What shapes an antibody's fit to a Streptomyces Ig domain-containing protein

The target is an Ig domain-containing protein from Streptomyces: QQARFRGLKTNWHLSAVEPGKRWSLQELDADGKPVGAPQAVVAPTPELDAGPLPAAAKGALYEATVKTNTTATTRYAVTSGTLPAGLVLNADTGGIVGTPVRTGAAPFTVTAYQSSGQPTARRDYVIEVGGH

The starting antibody Fv, with heavy (HC) and light (LC) chains each numbered sequentially: VH: QVQLVQSGAEVKKPGSSVKVSCKASGYTVTNYHTHWVRQAPGQGLEWIGWILLKIDWIEYNEKFKGKATITADESTNTAYMELSSLRSEDTAVYYCARGEDSPYLAYWGQGTLVTVSS VL: DIQMTQSPSTLSASVGDRVTITCRSSQSLLDESGNNNLEWYQQKPGKAPKLLIYKASTLQSGVPARFSGSGSGTEFTLTISSLQPDDFATYYCFQTLQAPLTFGQGTKVEVK

Predicted complex (target, then binder):
């Protein structure tokens, strides 16, 4: 992919080093000749929201959400570890809801997927369940 | 040493059903997408759907919803596809294939010919 | 749904020829990670397809270096730099950006 940008006194040429991910941005003069060295531009990587997730209490309703920074996500899943007993992950929304039935720390990994089935982001979380 | 071995060829009458198996070795079937792909005689390849058992995720091409049912059994390390209400146009070779963490189909079964005739 | 169109449908060639097969998608196959979700497969009669290229240009392990893939977005090319006897086969492109996953209709490369 290539694109051109116009400034007040200069033109820019954007070329793909790695399409959709790494780009080279080259300033051009009015005659279309390079001015200086090209600059690297990097598209952001899909990520899941950083933790920590809120602590839970045994016997109390719990709600939290894990989401990516992208609209392409179509599914979330726990792919390592387990949620606290009594909690479930909504695969469509990333919502974690329920009433935990045991105390303790519950480490788990969430993976986000796009429509193709390809995983795009993965993050480890812990939910601490305290007494009620 | 990743290998997918499919069940043998089937000859079926219209209106019946068939269940094709795809036994995985060299990996745990639960942890990878298993795709199903069909190829009618003299025709191109057509994606049917996948299963990723680890997260209970099954997707179908809308064309095959109601026709195909994709399942897997962790205890036997085997994926299955059942075709119901068979018709002559269901005659095809059916392949299973493994995706990596993505749908790169690096490993394929040998194919299962399903023939539907009166 | 993303439609995939290959050209040509049939190609006659001789050993040693440079062969080029084109695949066009109805939508861009770039994802937010910057990968082109396009693969190339080779299939010989009576055999399962064999993965040649993934992410538009990455050569699968064990595939000869005479195979290469290029292109981005909606237009992609499989090139065989010097056709060998083993390369007479049907070639399919395959998009893996979104379900339903879709193949091109195939390009048969046959002896001239």
């Amino acid at each position: 992919q290539q694109a051109r940008f116009r400034g007040l006194k200069t033109n820019w040429h954007l070329s793909a080093v790695e399409p959709g991910k790494r780009w080279s941005l080259q300033e051009l003069d009015a005659d279309g000749k390079p001015v200086g060295a090209p600059q690297a531009v990097v598209a952001p990587t899909p990520e899941l929201d950083a933790g920590p997730l809120p602590a839970a209490a045994k016997g109390a309703l719990y709600e939290a959400t894990v989401k990516t920074n992208t609209t392409a996500t179509t599914r979330y899943a726990v792919t390592s570890g387990t949620l606290p007993a009594g909690l479930v992950l909504n695969a469509d929304t990333g919502g974690i809801v329920g009433t935990p039935v045991r105390t303790g720390a519950a480490p788990f990994t969430v993976t986000a997927y796009q429509s193709s089935g390809q995983p795009t982001a993965r993050r480890d979380y812990v939910i601490e369940v305290g007494g009620h | 040493q990743v290998q997918l071995v499919q069940s043998g060829a089937e000859v079926k009458k219209p209106g019946s059903s068939v269940k094709v198996s795809c036994k995985a070795s060299g990996y745990t079937v639960t942890n990878y997408h298993t795709h199903w792909v069909r190829q009618a005689p003299g025709q191109g390849l057509e994606w049917i759907g996948w299963i990723l058992l680890k997260i209970d995720w099954i997707e179908y091409n809308e064309k095959f919803k109601g026709k195909a049912t994709i399942t897997a059994d962790e205890s036997t390390n085997t994926a299955y596809m059942e075709l119901s209400s068979l018709r002559s146009e269901d005659t095809a070779v059916y392949y299973c294939a493994r995706g990596e963490d993505s749908p790169y189909l690096a490993y394929w079964g040998q194919g299962t010919l399903v023939t539907v005739s009166s | 749904d993303i439609q995939m169109t290959q050209s040509p449908s049939t190609l006659s060639a001789s050993v040693g020829d440079r062969v080029t097969i084109t695949c066009r998608s109805s939508q861009s196959l770039l994802d937010e990670s910057g990968n082109n979700n396009l693969e190339w497969y080779q299939q010989k009669p009576g055999k399962a397809p064999k993965l040649l290229i993934y992410k538009a240009s990455t050569l699968q392990s064990g595939v000869p270096a005479r195979f290469s893939g290029s292109g981005s977005g909606t237009e992609f090319t499989l090139t065989i730099s010097s056709l060998q006897p083993d390369d007479f086969a049907t070639y399919y492109c395959f998009q893996t950006l979104q379900a339903p996953l879709t193949f091109g209709q195939g390009t048969k490369v046959e002896v001239k």

All structures and binding effects here are computed predictions that would need confirming by experiment.

Round 1 changes HC serine 102 to glycine and LC alanine 99 to leucine. Binding-wise, the variant is predicted to be improved. HC Ser102 rests against target Gln118, whereas glycine only grazes that loop. LC Leu99 gives up alanine's backbone hydrogen bond to target Ser115. HC Pro103 gains contact with target Ser116, but other contacts disappear, so the interface does not readily explain the gain. Both substitutions enter the parent sequence, the best design so far.

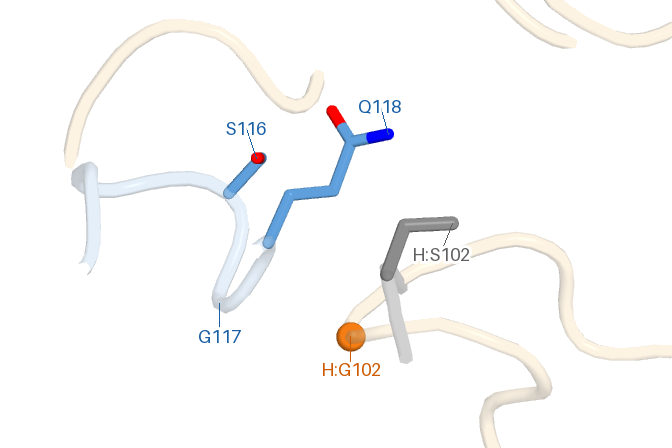
HC serine 102 to glycine beside target Ser116, Gly117 and Gln118, with the old side chain in gray overlaid on the new pose, the new one in orange and the target in blue. These views use one predicted model apiece and draw its polar contacts as dashes; some don't hold up in repeat predictions, and the text doesn't count them.

Round 2 tries HC histidine 33 to asparagine with HC tyrosine 104 to serine. This binder is a far weaker predicted hit than the parent sequence. HC His33 normally lies against target Gly117, and HC Tyr104 hydrogen-bonds to target Gln118. Smaller replacements may fall short of this loop, but the variant has no reliable modeled position to confirm that.

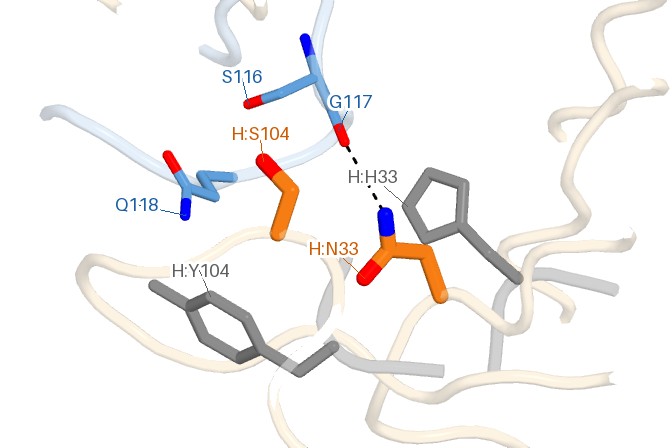
HC histidine 33 to asparagine and tyrosine 104 to serine, with target Ser116, Gly117 and Gln118.

In round 3, LC asparagine 37 to isoleucine is swapped into the parent sequence, and it sharply impairs predicted binding. Asparagine lightly touches target Gln114, Ser116 and Gln118. Isoleucine keeps no steady contact, and the binder shifts. A branched hydrocarbon probably suits these polar neighbors less well than an amide.

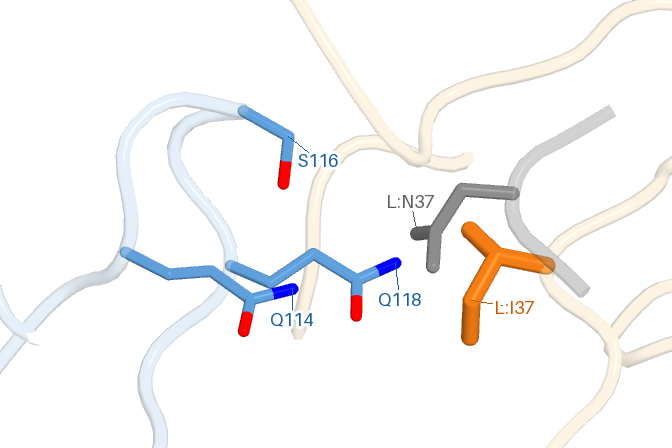
LC asparagine 37 to isoleucine, with target Gln114, Ser116 and Gln118.

For round 4, modeling suggests that LC threonine 96 to serine greatly loosens binding versus the parent sequence. Threonine only brushes target Ser115 and Ser116, yet without its methyl group the binder cannot be placed reliably. Such light contacts do not explain the loss, though the methyl may help shape the binder's own loop.

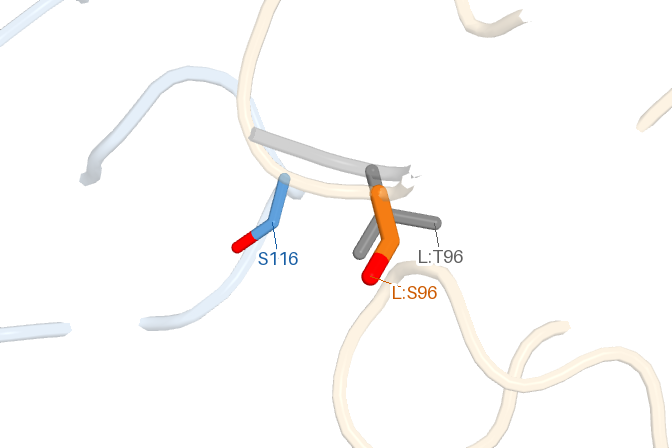
LC threonine 96 to serine, overlaid on the earlier pose beside target Ser116.

Round 5 pairs HC isoleucine 55 to tryptophan with LC serine 33 to glutamate. Predicted binding is severely impaired. HC Ile55 fits against target Ala77 and Tyr113, while LC Ser33 skims target Gly20 and Pro46. Tryptophan could be too bulky or glutamate's charge unwelcome, but the variant's placement is uncertain and neither can be singled out.

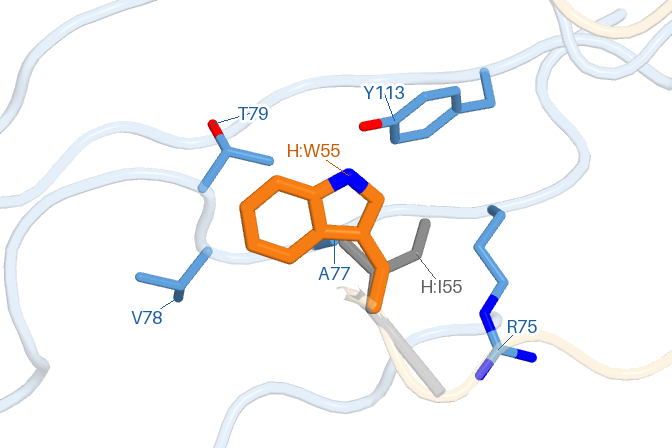
HC isoleucine 55 to tryptophan, overlaid on the earlier pose near target Arg75, Ala77 and Tyr113.

Round 6 gives the binder HC tryptophan 57 to aspartate and LC serine 33 to threonine, making a far weaker predicted hit than the parent sequence. No dependable pose emerges. HC Trp57 spans target Arg75, Tyr113 and Gly117, a surface that aspartate is unlikely to cover even though its charge complements arginine. The substitution at the lightly engaged LC Ser33 may also contribute.

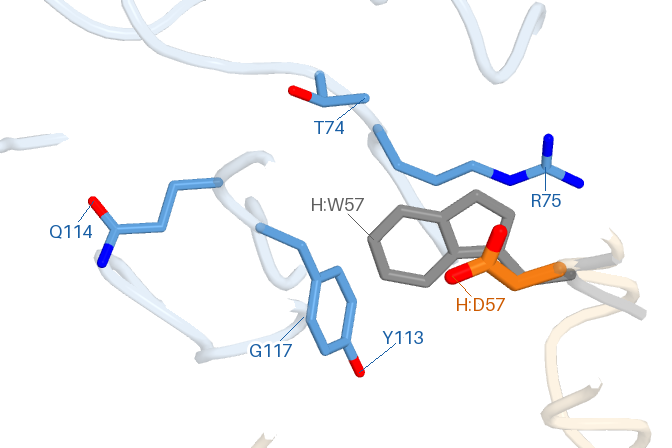
HC tryptophan 57 to aspartate, overlaid on the earlier pose near target Arg75, Tyr113 and Gly117.

Swapped in alone for round 7, LC serine 33 to asparagine leaves predicted binding about the same. The longer side chain settles against target Pro46, which serine hardly reaches. That closer contact brings no clear benefit, so the parent sequence still carries only the round 1 substitutions.

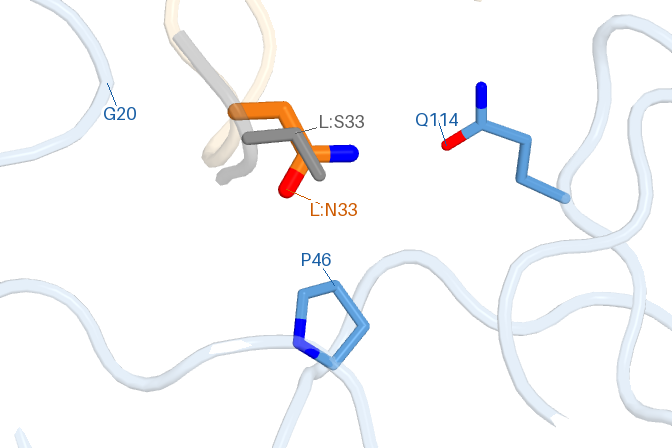
LC serine 33 to asparagine, with target Gly20, Pro46 and Gln114.

In round 8, the modeled complex suggests that HC leucine 52 to tyrosine tightens binding. Leucine has no stable target contact in the parent sequence, whereas tyrosine both leans on target Tyr113 and hydrogen-bonds to it. Its longer reach and ring hydroxyl plausibly account for the gain. The binder also shifts: HC Ile55 trades target Tyr113 for Arg75 and Ala91, HC Trp57 reaches target Ser115, and HC His33 leaves target Gly117. The substitution is carried forward.

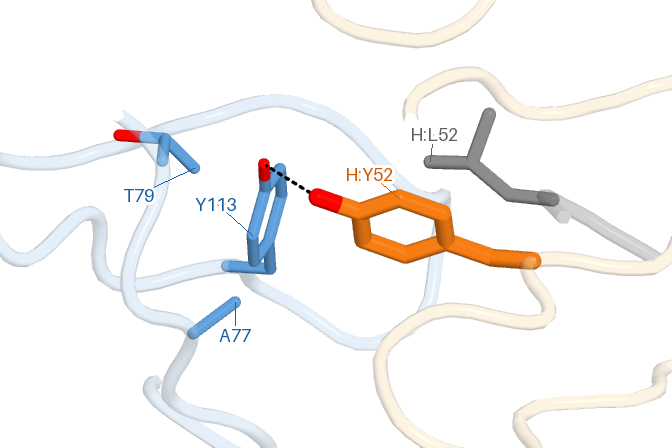
HC leucine 52 to tyrosine, with target Ala77, Thr79 and Tyr113.

Round 9 changes LC aspartate 31 to lysine. Binding-wise, the variant is predicted to be badly impaired. Either residue only grazes target Gln114, but other contacts suffer. LC Glu32 loses its hydrogen bond to target Thr70, LC Thr96 its backbone bond to target Ser116, and LC Asn37 its packing against target Gln118. The longer, oppositely charged side chain may unsettle the LC loops.

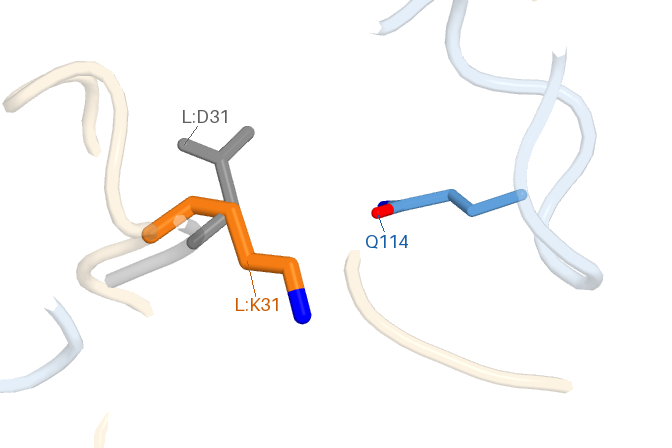
LC aspartate 31 to lysine, with target Gln114.

Round 10 combines HC glycine 102 to isoleucine and LC asparagine 37 to serine, for a far weaker predicted hit than the parent sequence. HC Gly102 lies at the edge of target Gly117 and Pro119, and LC Asn37 by now hydrogen-bonds to target Gln118. Neither replacement holds a steady contact, and the shifted binder loses the bond between HC Tyr52 and target Tyr113. Isoleucine may restrict its loop, serine may be too short, or both.

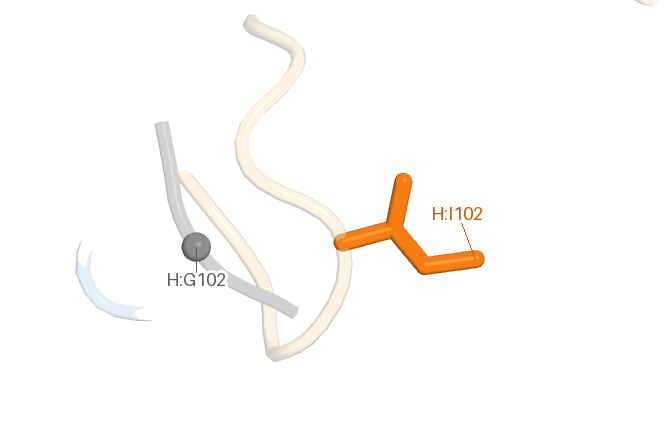
HC glycine 102 to isoleucine, with the old binder overlaid on the new pose.

Round 11 swaps HC tryptophan 57 to leucine into the parent sequence, which strongly impairs computed binding. Tryptophan covers target Arg75, Tyr113, Ser115 and Gly117, while leucine retains only Arg75. The binder moves, breaking the HC Tyr52 hydrogen bond and the salt bridge from HC Asp101 to target Arg122. Being hydrophobic is apparently not enough: consistent with round 6, this position seems to need the broad ring.

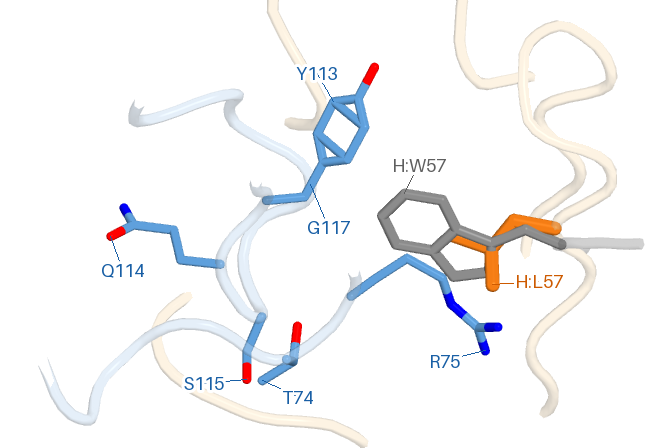
HC tryptophan 57 to leucine, with target Arg75, Tyr113, Ser115 and Gly117.

For round 12, the modeled complex suggests that LC serine 33 to asparagine plus LC leucine 97 to asparagine tightens binding. Where serine only skims target Pro46 and Thr120, LC Asn33 nestles against both and hydrogen-bonds to the latter's backbone. LC Asn97 loses leucine's backbone bond to target Ser116, while LC Thr96 gains one to target Gln118. LC Asn33 made little difference in round 7, so the benefit could reflect its partner or the pose adopted since. Both substitutions join the parent sequence.

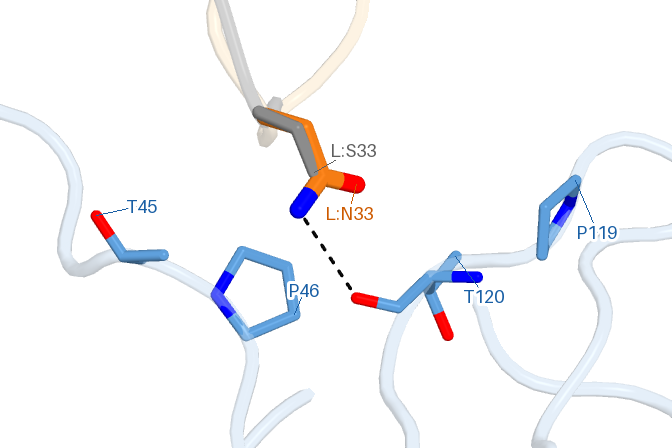
LC serine 33 to asparagine, with target Thr45, Pro46, Pro119 and Thr120.

Round 13 makes two substitutions, HC aspartate 101 to glutamate and LC asparagine 97 to aspartate. Predicted binding is impaired. HC Glu101 keeps the salt bridge to target Arg122 but no longer rests on target Pro119. LC Asp97 still brushes target Ser116 and now also Gln114. Either the extra length in the HC or the extra charge in the LC could be responsible.

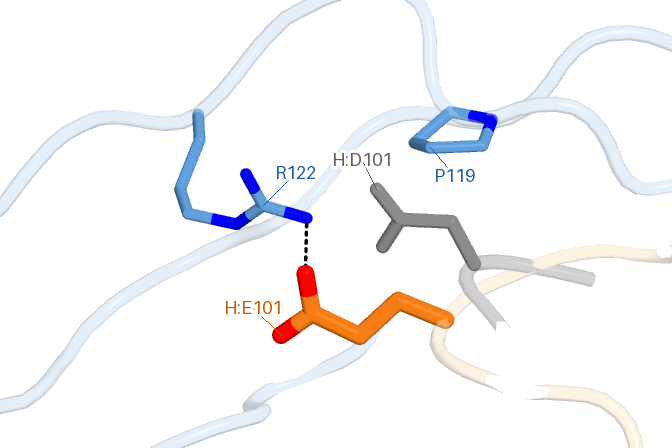
HC aspartate 101 to glutamate, with target Pro119 and Arg122.

In round 14, a binder with HC aspartate 101 to tryptophan and LC glutamate 32 to phenylalanine is a far weaker predicted hit than the parent sequence. HC Trp101 forfeits the salt bridge to target Arg122 and only grazes target Gly117 and Gln118. LC Phe32 lies against target Pro46, Thr70 and Ala72, but glutamate's hydrogen bonds to target Lys21 and Thr70 are gone. Aromatic bulk seems a poor trade for these polar links, though the two effects cannot be separated.

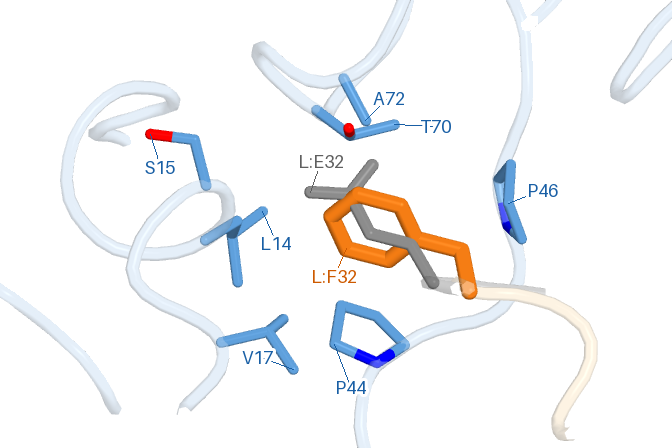
LC glutamate 32 to phenylalanine, with target residues including Pro46, Thr70 and Ala72.

Round 15 swaps in HC tyrosine 52 to lysine and LC leucine 101 to tyrosine, which together greatly impair predicted binding. Lysine scarcely meets target Tyr113, giving up tyrosine's packing and hydrogen bond. LC Tyr101 turns leucine's light touch on target Ser116 into a hydrogen bond to its backbone, but HC Trp50 loses that residue, and HC Trp57 and LC Leu99 lose target Ser115. The missing HC ring and crowding by the new LC ring are both plausible causes.

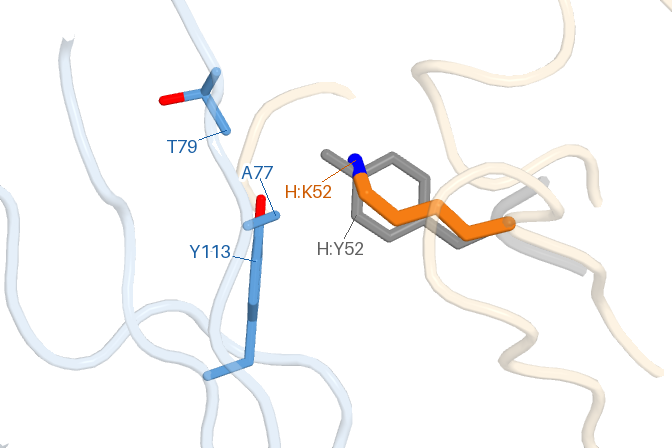
HC tyrosine 52 to lysine, with target Ala77, Thr79 and Tyr113.

The best design overall comes from round 12 and carries HC Tyr52 and Gly102 with LC Asn33, Asn97 and Leu99. It is predicted to bind far better than the start, with a confidently modeled interface.

Its sequence is: VH: QVQLVQSGAEVKKPGSSVKVSCKASGYTVTNYHTHWVRQAPGQGLEWIGWIYLKIDWIEYNEKFKGKATITADESTNTAYMELSSLRSEDTAVYYCARGEDGPYLAYWGQGTLVTVSS VL: DIQMTQSPSTLSASVGDRVTITCRSSQSLLDENGNNNLEWYQQKPGKAPKLLIYKASTLQSGVPARFSGSGSGTEFTLTISSLQPDDFATYYCFQTNQLPLTFGQGTKVEVK

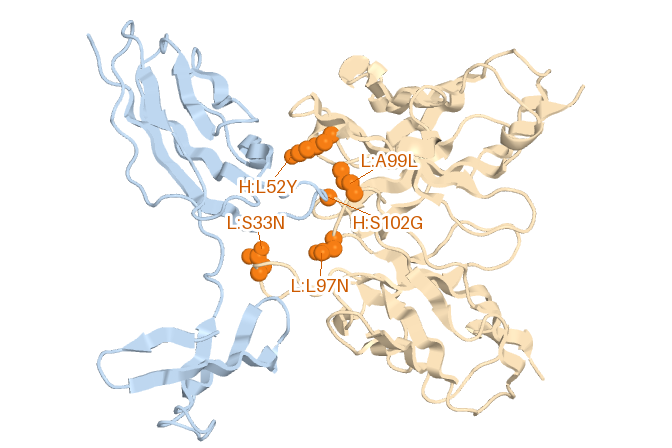
The whole final complex, with the target in pale blue, the binder in pale orange and side chains that differ from the start as orange spheres.

The predictions favor aromatic side chains around target Tyr113 and the loop that follows it. Tyrosine at HC 52 and tryptophan at HC 57 have the clearest support, flanked by HC Trp50 on target Ser116 and Gly117 and the compact, hydrophobic HC Ile55 on target Arg75, Ala77 and Ala91.

Elsewhere they favor polar partners: HC Tyr104, LC Asn37 and LC Thr96 around target Gln118, HC Asp101 for target Arg122, and LC Asp31, Glu32 and Asn33 for target Gln114, Thr70 and Thr120, respectively. Single substitutions argue against shrinking HC Trp57 or LC Thr96, putting lysine at LC 31, or making LC 37 hydrophobic. Paired substitutions caution, less directly, against extra bulk at HC 55, 101 and 102, smaller residues at HC 33 and 104, and replacing the acidic contacts with aromatic rings.